# Side-chain swaps in a minibinder against a peptidase C39 domain-containing protein

The target is a peptidase C39 domain-containing protein from Chloroflexota.

Target sequence: MIVSPYLQPLRKAHVYQGESNDCGPYSVTIVVNALRAMGINPREMAQRMNRPRLRGGILVVRRIPNWATFPWGVADALKECGLPARWRPLADESTLARRLGNGEILLPIIGEWRPKPWAHIAPLVAWDEQKGWGFVDPLMPTSEVYWRPAGRFTRQWRAYFRTLVYIPSPLHSEEPLFSTISEPIA

Starting minibinder: QKLDLDEDDIEFYKDSLEHFKDFLKKLKKKNFKSYFKYPEDYVKRLYKIVENGKYEDFDFIFD

Structure prediction before any mutation:
Amino acid sequence: MIVSPYLQPLRKAHVYQGESNDCGPYSVTIVVNALRAMGINPREMAQRMNRPRLRGGILVVRRIPNWATFPWGVADALKECGLPARWRPLADESTLARRLGNGEILLPIIGEWRPKPWAHIAPLVAWDEQKGWGFVDPLMPTSEVYWRPAGRFTRQWRAYFRTLVYIPSPLHSEEPLFSTISEPIA
Amino acid sequence: QKLDLDEDDIEFYKDSLEHFKDFLKKLKKKNFKSYFKYPEDYVKRLYKIVENGKYEDFDFIFD
């Protein structure tokens, strides 16, 4: 079994999306609150992500309420919160477990197109040869690891072009807070 | 970067891209058309990547 070093802070930051289609903003909120202690609630995150960005003369829509949250919208929202997020299609499944164990934050987009299109995003936290991929998932009412069988994950991730939002260096910060507090220095 | 895509992969991704295109078309009927310039460009770029078997860096404005 391979487990993210961030499993416990992600579980502690878990929020439940209920009946909403807001897995994008909820997953951003889990990651941000786990890594930056910002206290942003997921409805505020959704409202922030609903605002389009003007970049290089192009209107870039991050999220369309009740319909879609785009992978670039998730990455941009994470960057707004100081996390060095990136995204790509066609990420390599054979690298996911190693990247997870090395401390990258990974948010794959899974879904199906038939009979009706659906998509979902959640923080990946574990790999097990028998259980498959484990998630801290806002779709679930608890912070327990939610397991998706490996074969099902492979199919659903492939259906959404193996799209991955990721943070290679999640502990990057401007300055250690503790070095500025009156801790004894020898 | 060269991708390891066989003909079955290429057909699968092209089929999925047609569904994505249809989904965006449905959304455009209910939203401002300017909202869809970037996602439609993404679909076109992904078609090219799948057809050519080579991953190209995306020049996303805020990447």

All structures and outcomes described here are computed from models of the interface, and none is measured.

1. F12V/Y13E/H19E is predicted to bind far worse than the starting design, which remains the baseline. On the binder's first helix, Phe12 rests on target Arg158 and Ala159, Tyr13 on target Leu90, Arg158 and Phe161, and His19 on target Trp113 and Arg114. The variant has no reliable bound model, so its contacts are unknown. Replacing these rings with a small side chain and two acids plausibly costs packing, but no single swap can be blamed.

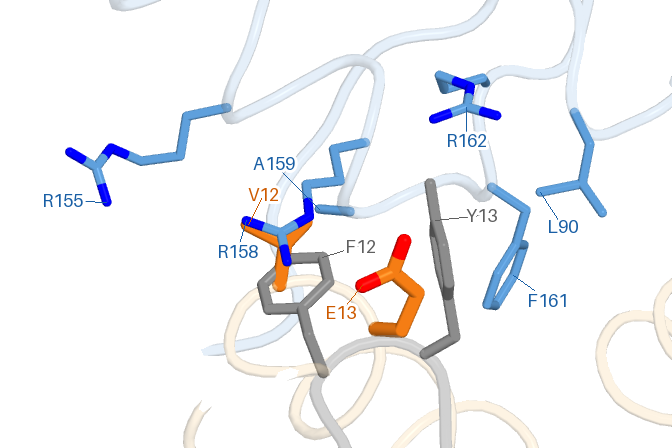
F12V and Y13E overlaid on the baseline pose near target Leu90, Arg158 and Phe161, with old side chains gray, new ones orange and target residues blue. Each close-up shows one of several predicted models, with close polar atoms joined by dashes; some don't hold up in repeat predictions, and the text doesn't count them.

2. Y35I/F58Y gives a large predicted loss. Binder Tyr35, on the second helix, spans target Pro52, Leu59 and Val61, while Phe58 in the binder's tail lies against target Pro89. Isoleucine has less reach than tyrosine, and F58Y brings a hydroxyl to a nonpolar contact. Either could matter, but the variant's placement is too uncertain to tell.

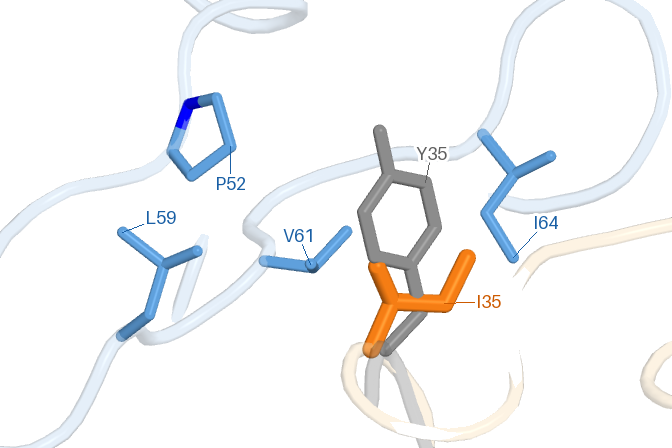
Y35I beside target Pro52, Leu59, Val61 and Ile64.

3. L3I/Y13R/Y38V is expected to reduce affinity sharply. Binder Leu3 only grazes target Leu90, whereas Tyr13 is well packed and Tyr38, on the second helix, meets target Val60 and Trp72. No dependable complex emerges. A new arginine may be unwelcome beside target Arg158 and Arg162, and valine may be too short to reach target Trp72.

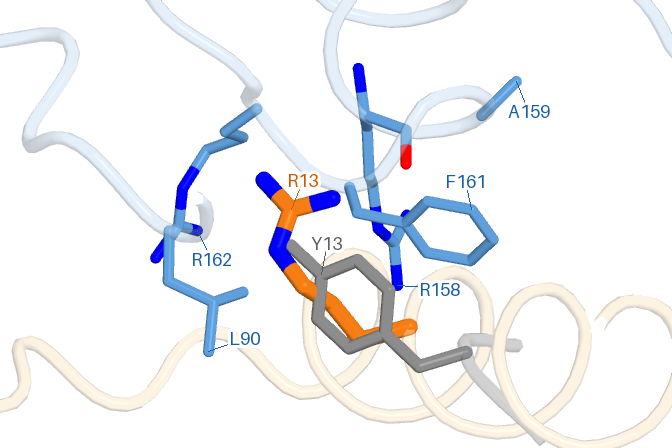
Y13R overlaid on the baseline pose near target Arg158, Phe161 and Arg162.

4. H19D/D57E/D63N is predicted to bind better and becomes the baseline. Binder His19 hydrogen-bonds to target Arg114; Asp19 forms a salt bridge with it instead and still touches target Trp113, although binder Asp15 loses its own bridge to that arginine. At the binder's C-terminus, the scarcely engaged Asp63 becomes an asparagine that lies against target Arg86 and Trp87 and hydrogen-bonds to the latter's backbone. Binder position 57 makes no lasting contact in either form, so the other two swaps are the likelier contributors.

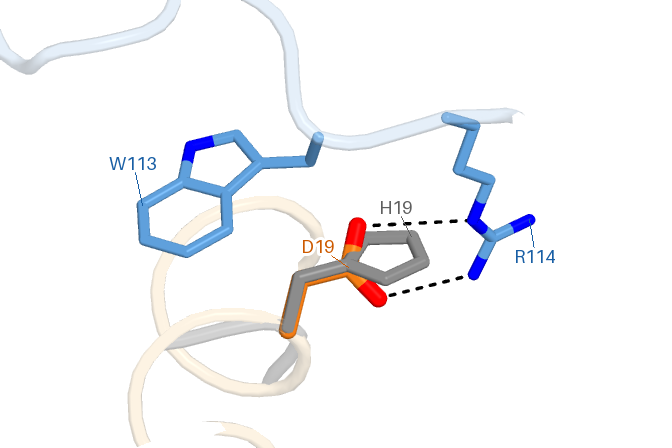
H19D with target Trp113 and Arg114.

5. With F12W/F62L, the predicted loss is large. In the baseline, binder Phe12 covers target Arg158 and Ala159, and the tail's Phe62 now meets target Trp87 through packing and a backbone hydrogen bond. Tryptophan may be too bulky at the first site, or leucine a poor substitute for a flat ring at the second. The variant has no trustworthy pose to settle the question.

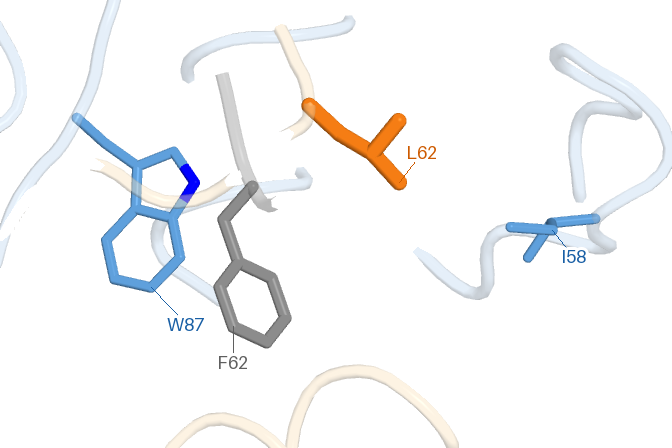
F62L near target Ile58 and Trp87.

6. Y13A/L24V/L46I is predicted to bind much worse. Alanine removes the binder ring that lies on target Leu90 and Phe161. Binder Leu24 touches target Phe70, and binder Leu46 touches target Pro89 and Phe161; both become beta-branched residues, which generally suit helices less well. Lost packing and less stable helices could each explain why the variant finds no clear position on the target.

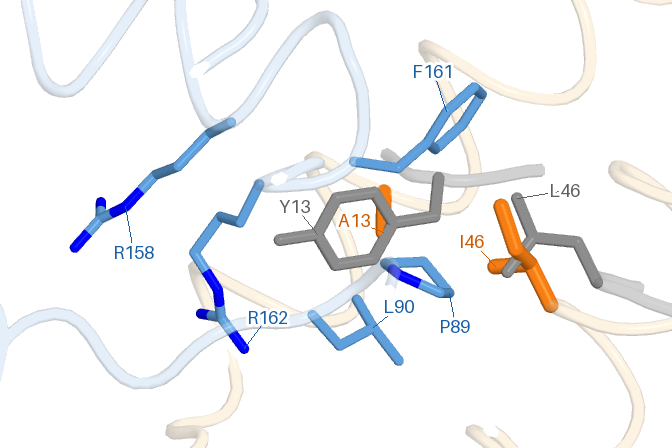
Y13A and L46I with target Pro89, Leu90 and Phe161.

7. L3Y/F20Y brings a steep predicted loss. Near the binder's N-terminus, Leu3 contacts target Leu90, while Phe20 on the first helix sits against target Trp113 and Phe161. A hydroxyl among those rings could lose its water without finding a partner, and a tyrosine at binder position 3 needs more room. Both ideas remain inferences, since the new complex is poorly defined.

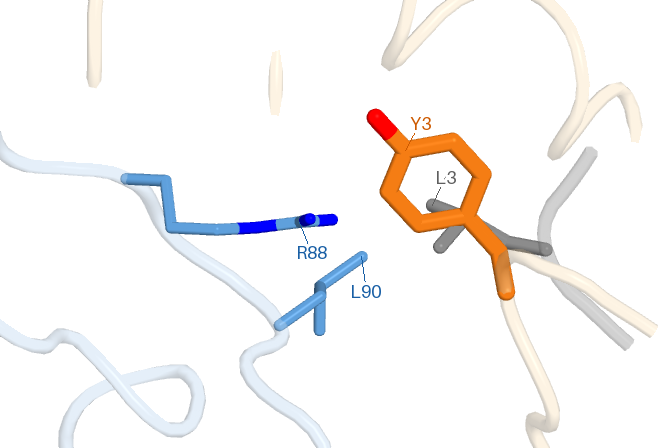
L3Y beside target Arg88 and Leu90.

8. D8E/L24K is expected to reduce affinity greatly. Binder Asp8 only brushes target Arg158, and glutamate preserves its charge. The more drastic swap puts a charged lysine where binder Leu24 meets the ring of target Phe70. That makes L24K the stronger suspect, though there is no credible bound structure to check.

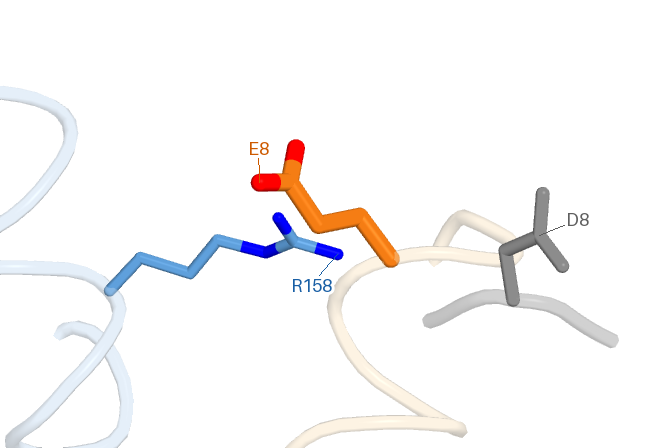
D8E overlaid on the baseline pose near target Arg158.

9. Q1M/Y38Q leaves predicted binding about the same and is not kept. Binder position 1 hardly reaches target Arg88 with either side chain. Where binder Tyr38 lies on target Val60 and Trp72, Gln38 touches target Val61 and Trp72 and hydrogen-bonds to the backbone of target Leu59 and Val61. The amide may thus make up for the missing ring. Other contacts shift both ways, with binder Asn31 gaining target Ile64 and binder Leu24 leaving target Phe70.

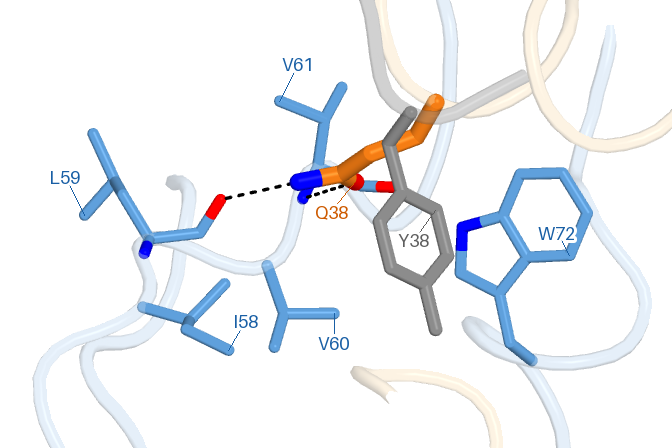
Y38Q with target Leu59, Val60, Val61 and Trp72.

10. L17Y/F20H/Y42L is predicted to bind far worse. Binder Leu17 and Phe20 both press on target Phe161, and Tyr42, on the second helix, bridges target Trp72 and Trp87. The swaps enlarge the first residue, make the second more polar and take the ring from the third. The variant cannot be placed reliably, perhaps because both helices lose their fit to the target's aromatic surface.

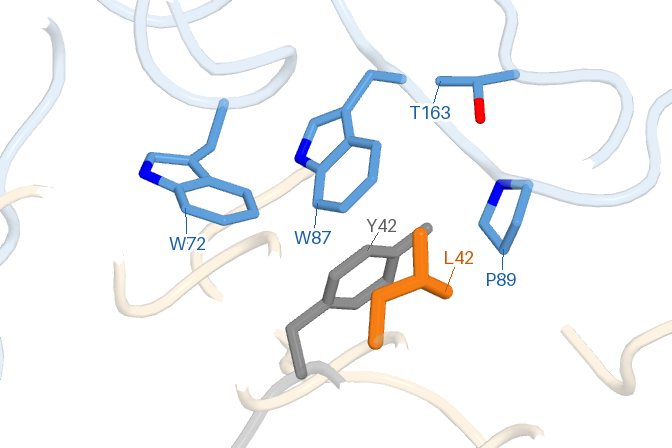
Y42L overlaid on the baseline pose near target Trp72, Trp87 and Pro89.

11. D9E/Y13F yields a predicted gain, and both swaps join the baseline. Binder Asp9 forms a salt bridge with target Arg158; the longer Glu9 keeps it, packs along that arginine and also pairs with target Arg162, despite coming near the like charge of target Glu93. Binder Phe13 stays on target Leu90 and Phe161 but gives up the tyrosine's contact with target Arg158 and its hydrogen bond to target Arg162. The acid appears to take over the arginines while the ring serves the nonpolar patch, although the two contributions cannot be separated.

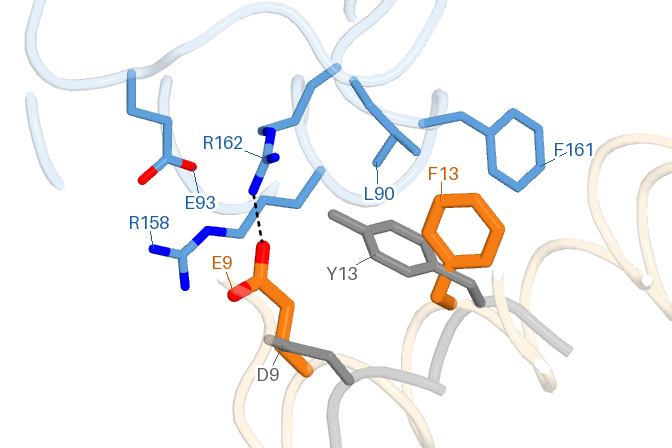
D9E and Y13F among target Leu90, Glu93, Arg158, Phe161 and Arg162.

12. L3I/F60D is predicted to bind worse. Binder Ile3 makes firmer contact with target Leu90 than the leucine does. In the binder's tail, however, Phe60 covers target Trp87 and Pro89, whereas Asp60 holds on to nothing, and binder Ile61 slips off target Val60 and Trp72. Binder Phe58 moves onto the vacated patch, apparently without making up the difference.

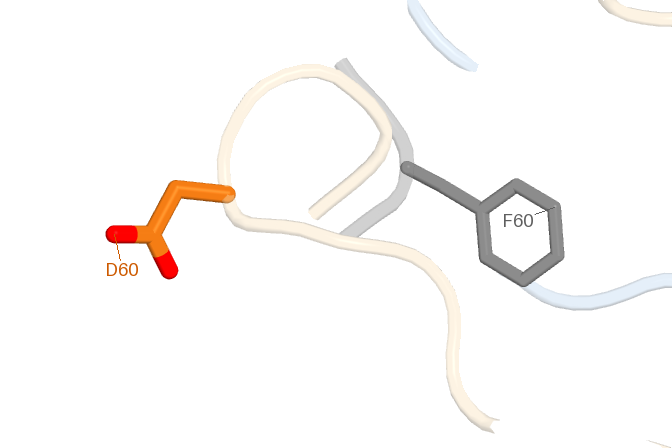
F60D, with the baseline binder overlaid on the variant's pose.

13. L27E/P39L produces a large predicted loss. Leu27, on the binder's first helix, touches target Ile64 and Trp67; Glu27 keeps only the tryptophan and adds a hydrogen bond to it. On the second helix, Leu39 reaches target Phe70 as well as the Trp72 that proline touches. Although other contacts also appear, binder Tyr35, Phe36 and Tyr42 lose target Leu59, Ile64 and Trp72, respectively. This suggests that local gains come at the expense of the second helix's seating.

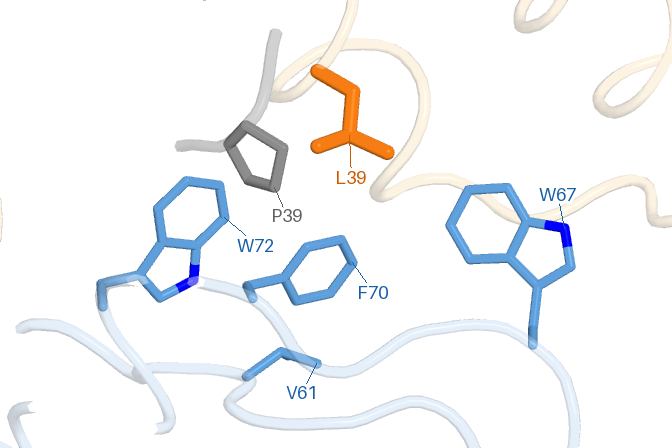
P39L with target Val61, Trp67, Phe70 and Trp72.

14. Q1G/Y35I is expected to reduce affinity. Binder position 1 has no persistent contact before or after. Binder Ile35 retains target Val61 but loses the tyrosine's reach to target Pro52 and Leu59, so a smaller footprint is the most visible explanation.

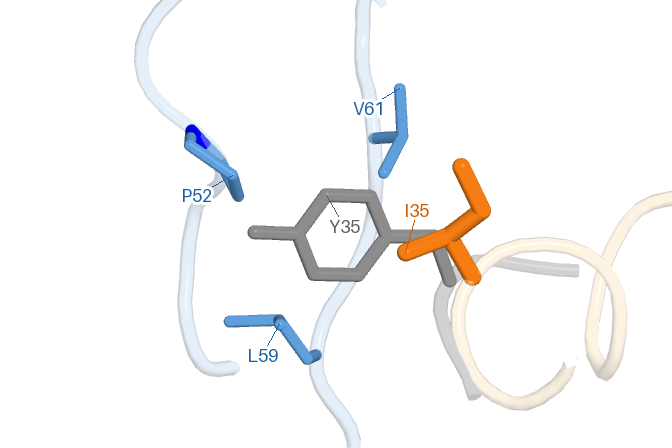
Y35I near target Pro52, Leu59 and Val61.

15. L3I/F32P/Y35I is predicted to bind about as well as the baseline, which stays in place. Binder Ile35 again covers less than tyrosine, this time only target Leu59. Meanwhile binder Ile3 settles on target Leu90, and binder Asp19 and Lys26 add packing with target Arg114 and Trp67, respectively. Position 32, in the loop between the binder's helices, has no stable contact either way. Any cost of Y35I seems small enough for the accompanying swaps to offset.

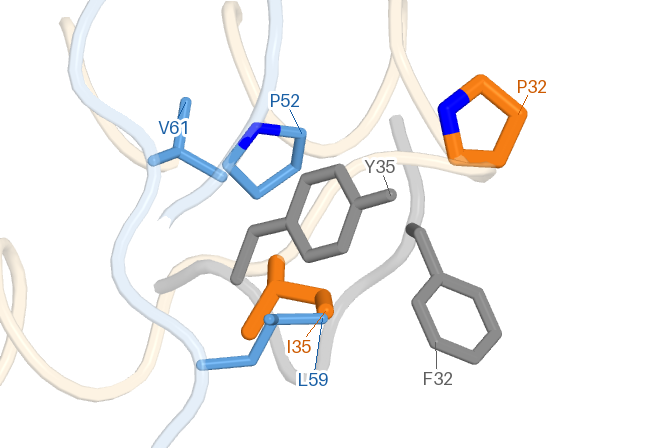
Y35I and F32P, shown with target Pro52, Leu59 and Val61.

16. L3I/E18K/F60D results in a predicted loss. Binder Asp60 again abandons target Trp87 and Pro89, and neighbouring Ile61 loses both its packing on target Val60 and Trp72 and its backbone hydrogen bond to target Trp87. On the first helix, Lys18 replaces an unengaged glutamate and sets a positive charge near target Arg114, which may add repulsion. Binder Ile3 makes no consistent contact here.

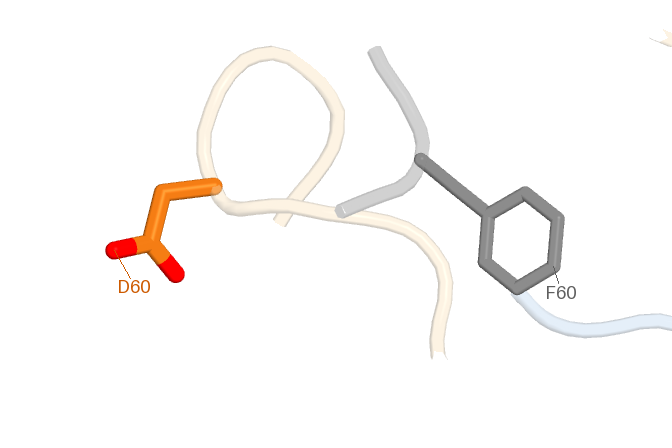
F60D, with the baseline binder superimposed on the new pose.

17. D59F/F60D is predicted to bind much worse. The swaps effectively move a ring one place back along the binder's tail. Phe59 reaches target Trp87, which Asp59 does not, but it misses target Pro89, and Asp60 is disengaged. Binder Ile61 trades target Val60 for Ile58, and binder Glu9 loses its salt bridge to target Arg158. A ring next door seems unable to stand in for Phe60.

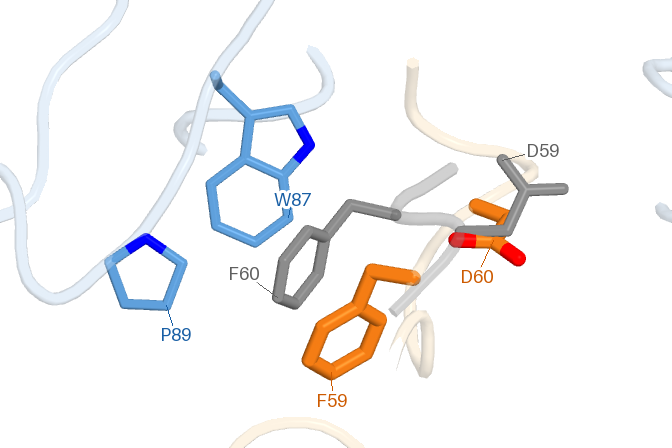
D59F and F60D with target Trp87 and Pro89.

18. L27E/F58Y/D59F is expected to reduce affinity severely. Glutamate puts a charge where binder Leu27 meets target Ile64 and Trp67. Binder Phe58 and Asp59 have no regular partners on the target in the baseline, so contacts do not explain their part, and the variant gives no convincing bound model. L27E and F58Y each occur in an earlier large predicted loss, but neither is tested alone.

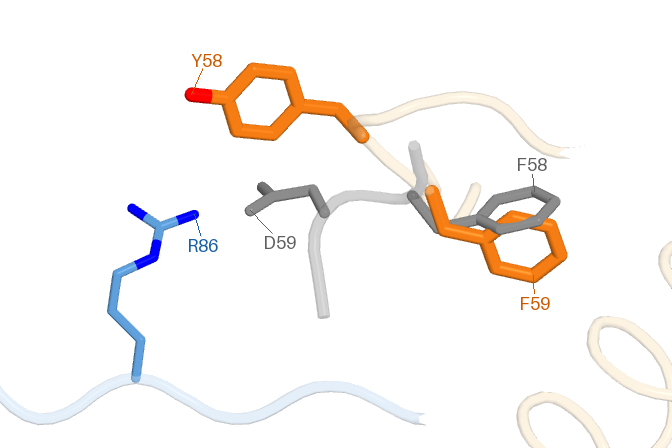
F58Y and D59F overlaid on the baseline pose near target Arg86.

The best design overall is variant 11, which carries D9E/Y13F/H19D/D57E/D63N. It is predicted to bind far better than the starting design, and its interface is modelled with confidence.

Final sequence: QKLDLDEDEIEFFKDSLEDFKDFLKKLKKKNFKSYFKYPEDYVKRLYKIVENGKYEEFDFIFN

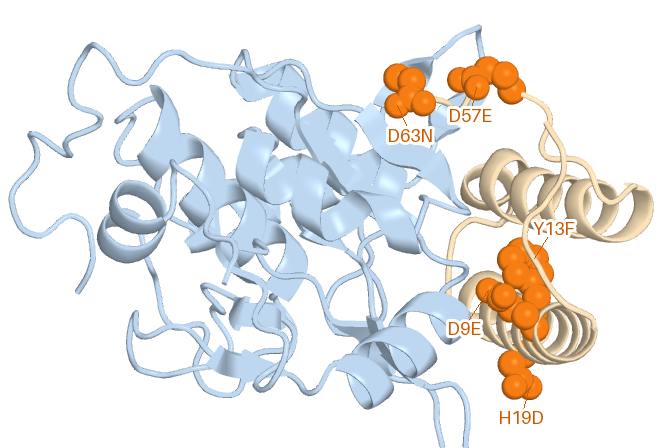
The final complex, with the target pale blue, the binder pale orange and the side chains changed by D9E/Y13F/H19D/D57E/D63N as orange spheres.

Against this target, the predictions favor a broad nonpolar face edged with acids that reach the target's arginines. On the binder's first helix, Phe13, Leu17 and Phe20 gather around target Phe161, Phe12 covers target Arg158 and Ala159, and Phe23, Leu24 and Leu27 extend the face toward target Trp67 and Phe70. Binder Glu9 pairs with target Arg158 and Arg162, and binder Asp19 with target Arg114. On the second helix, Pro39, Tyr42 and Leu46 together cover target Trp72, Trp87 and Pro89. Tyrosine is the safer choice at binder position 35, while position 38 can accept a glutamine that bonds to the target's backbone. In the tail, the models favor Phe60 on target Trp87 and Pro89, large nonpolar side chains at 61 and 62, and a neutral amide at 63.

The predictions disfavor variants that remove the first helix's phenyl rings, make binder position 20 more polar, put charge at 24, 27 or 60, or set positive side chains beside the target's arginines. Because every variant combines swaps, these preferences are inferences, best supported where a pattern repeats, as it does for the loss of Phe60.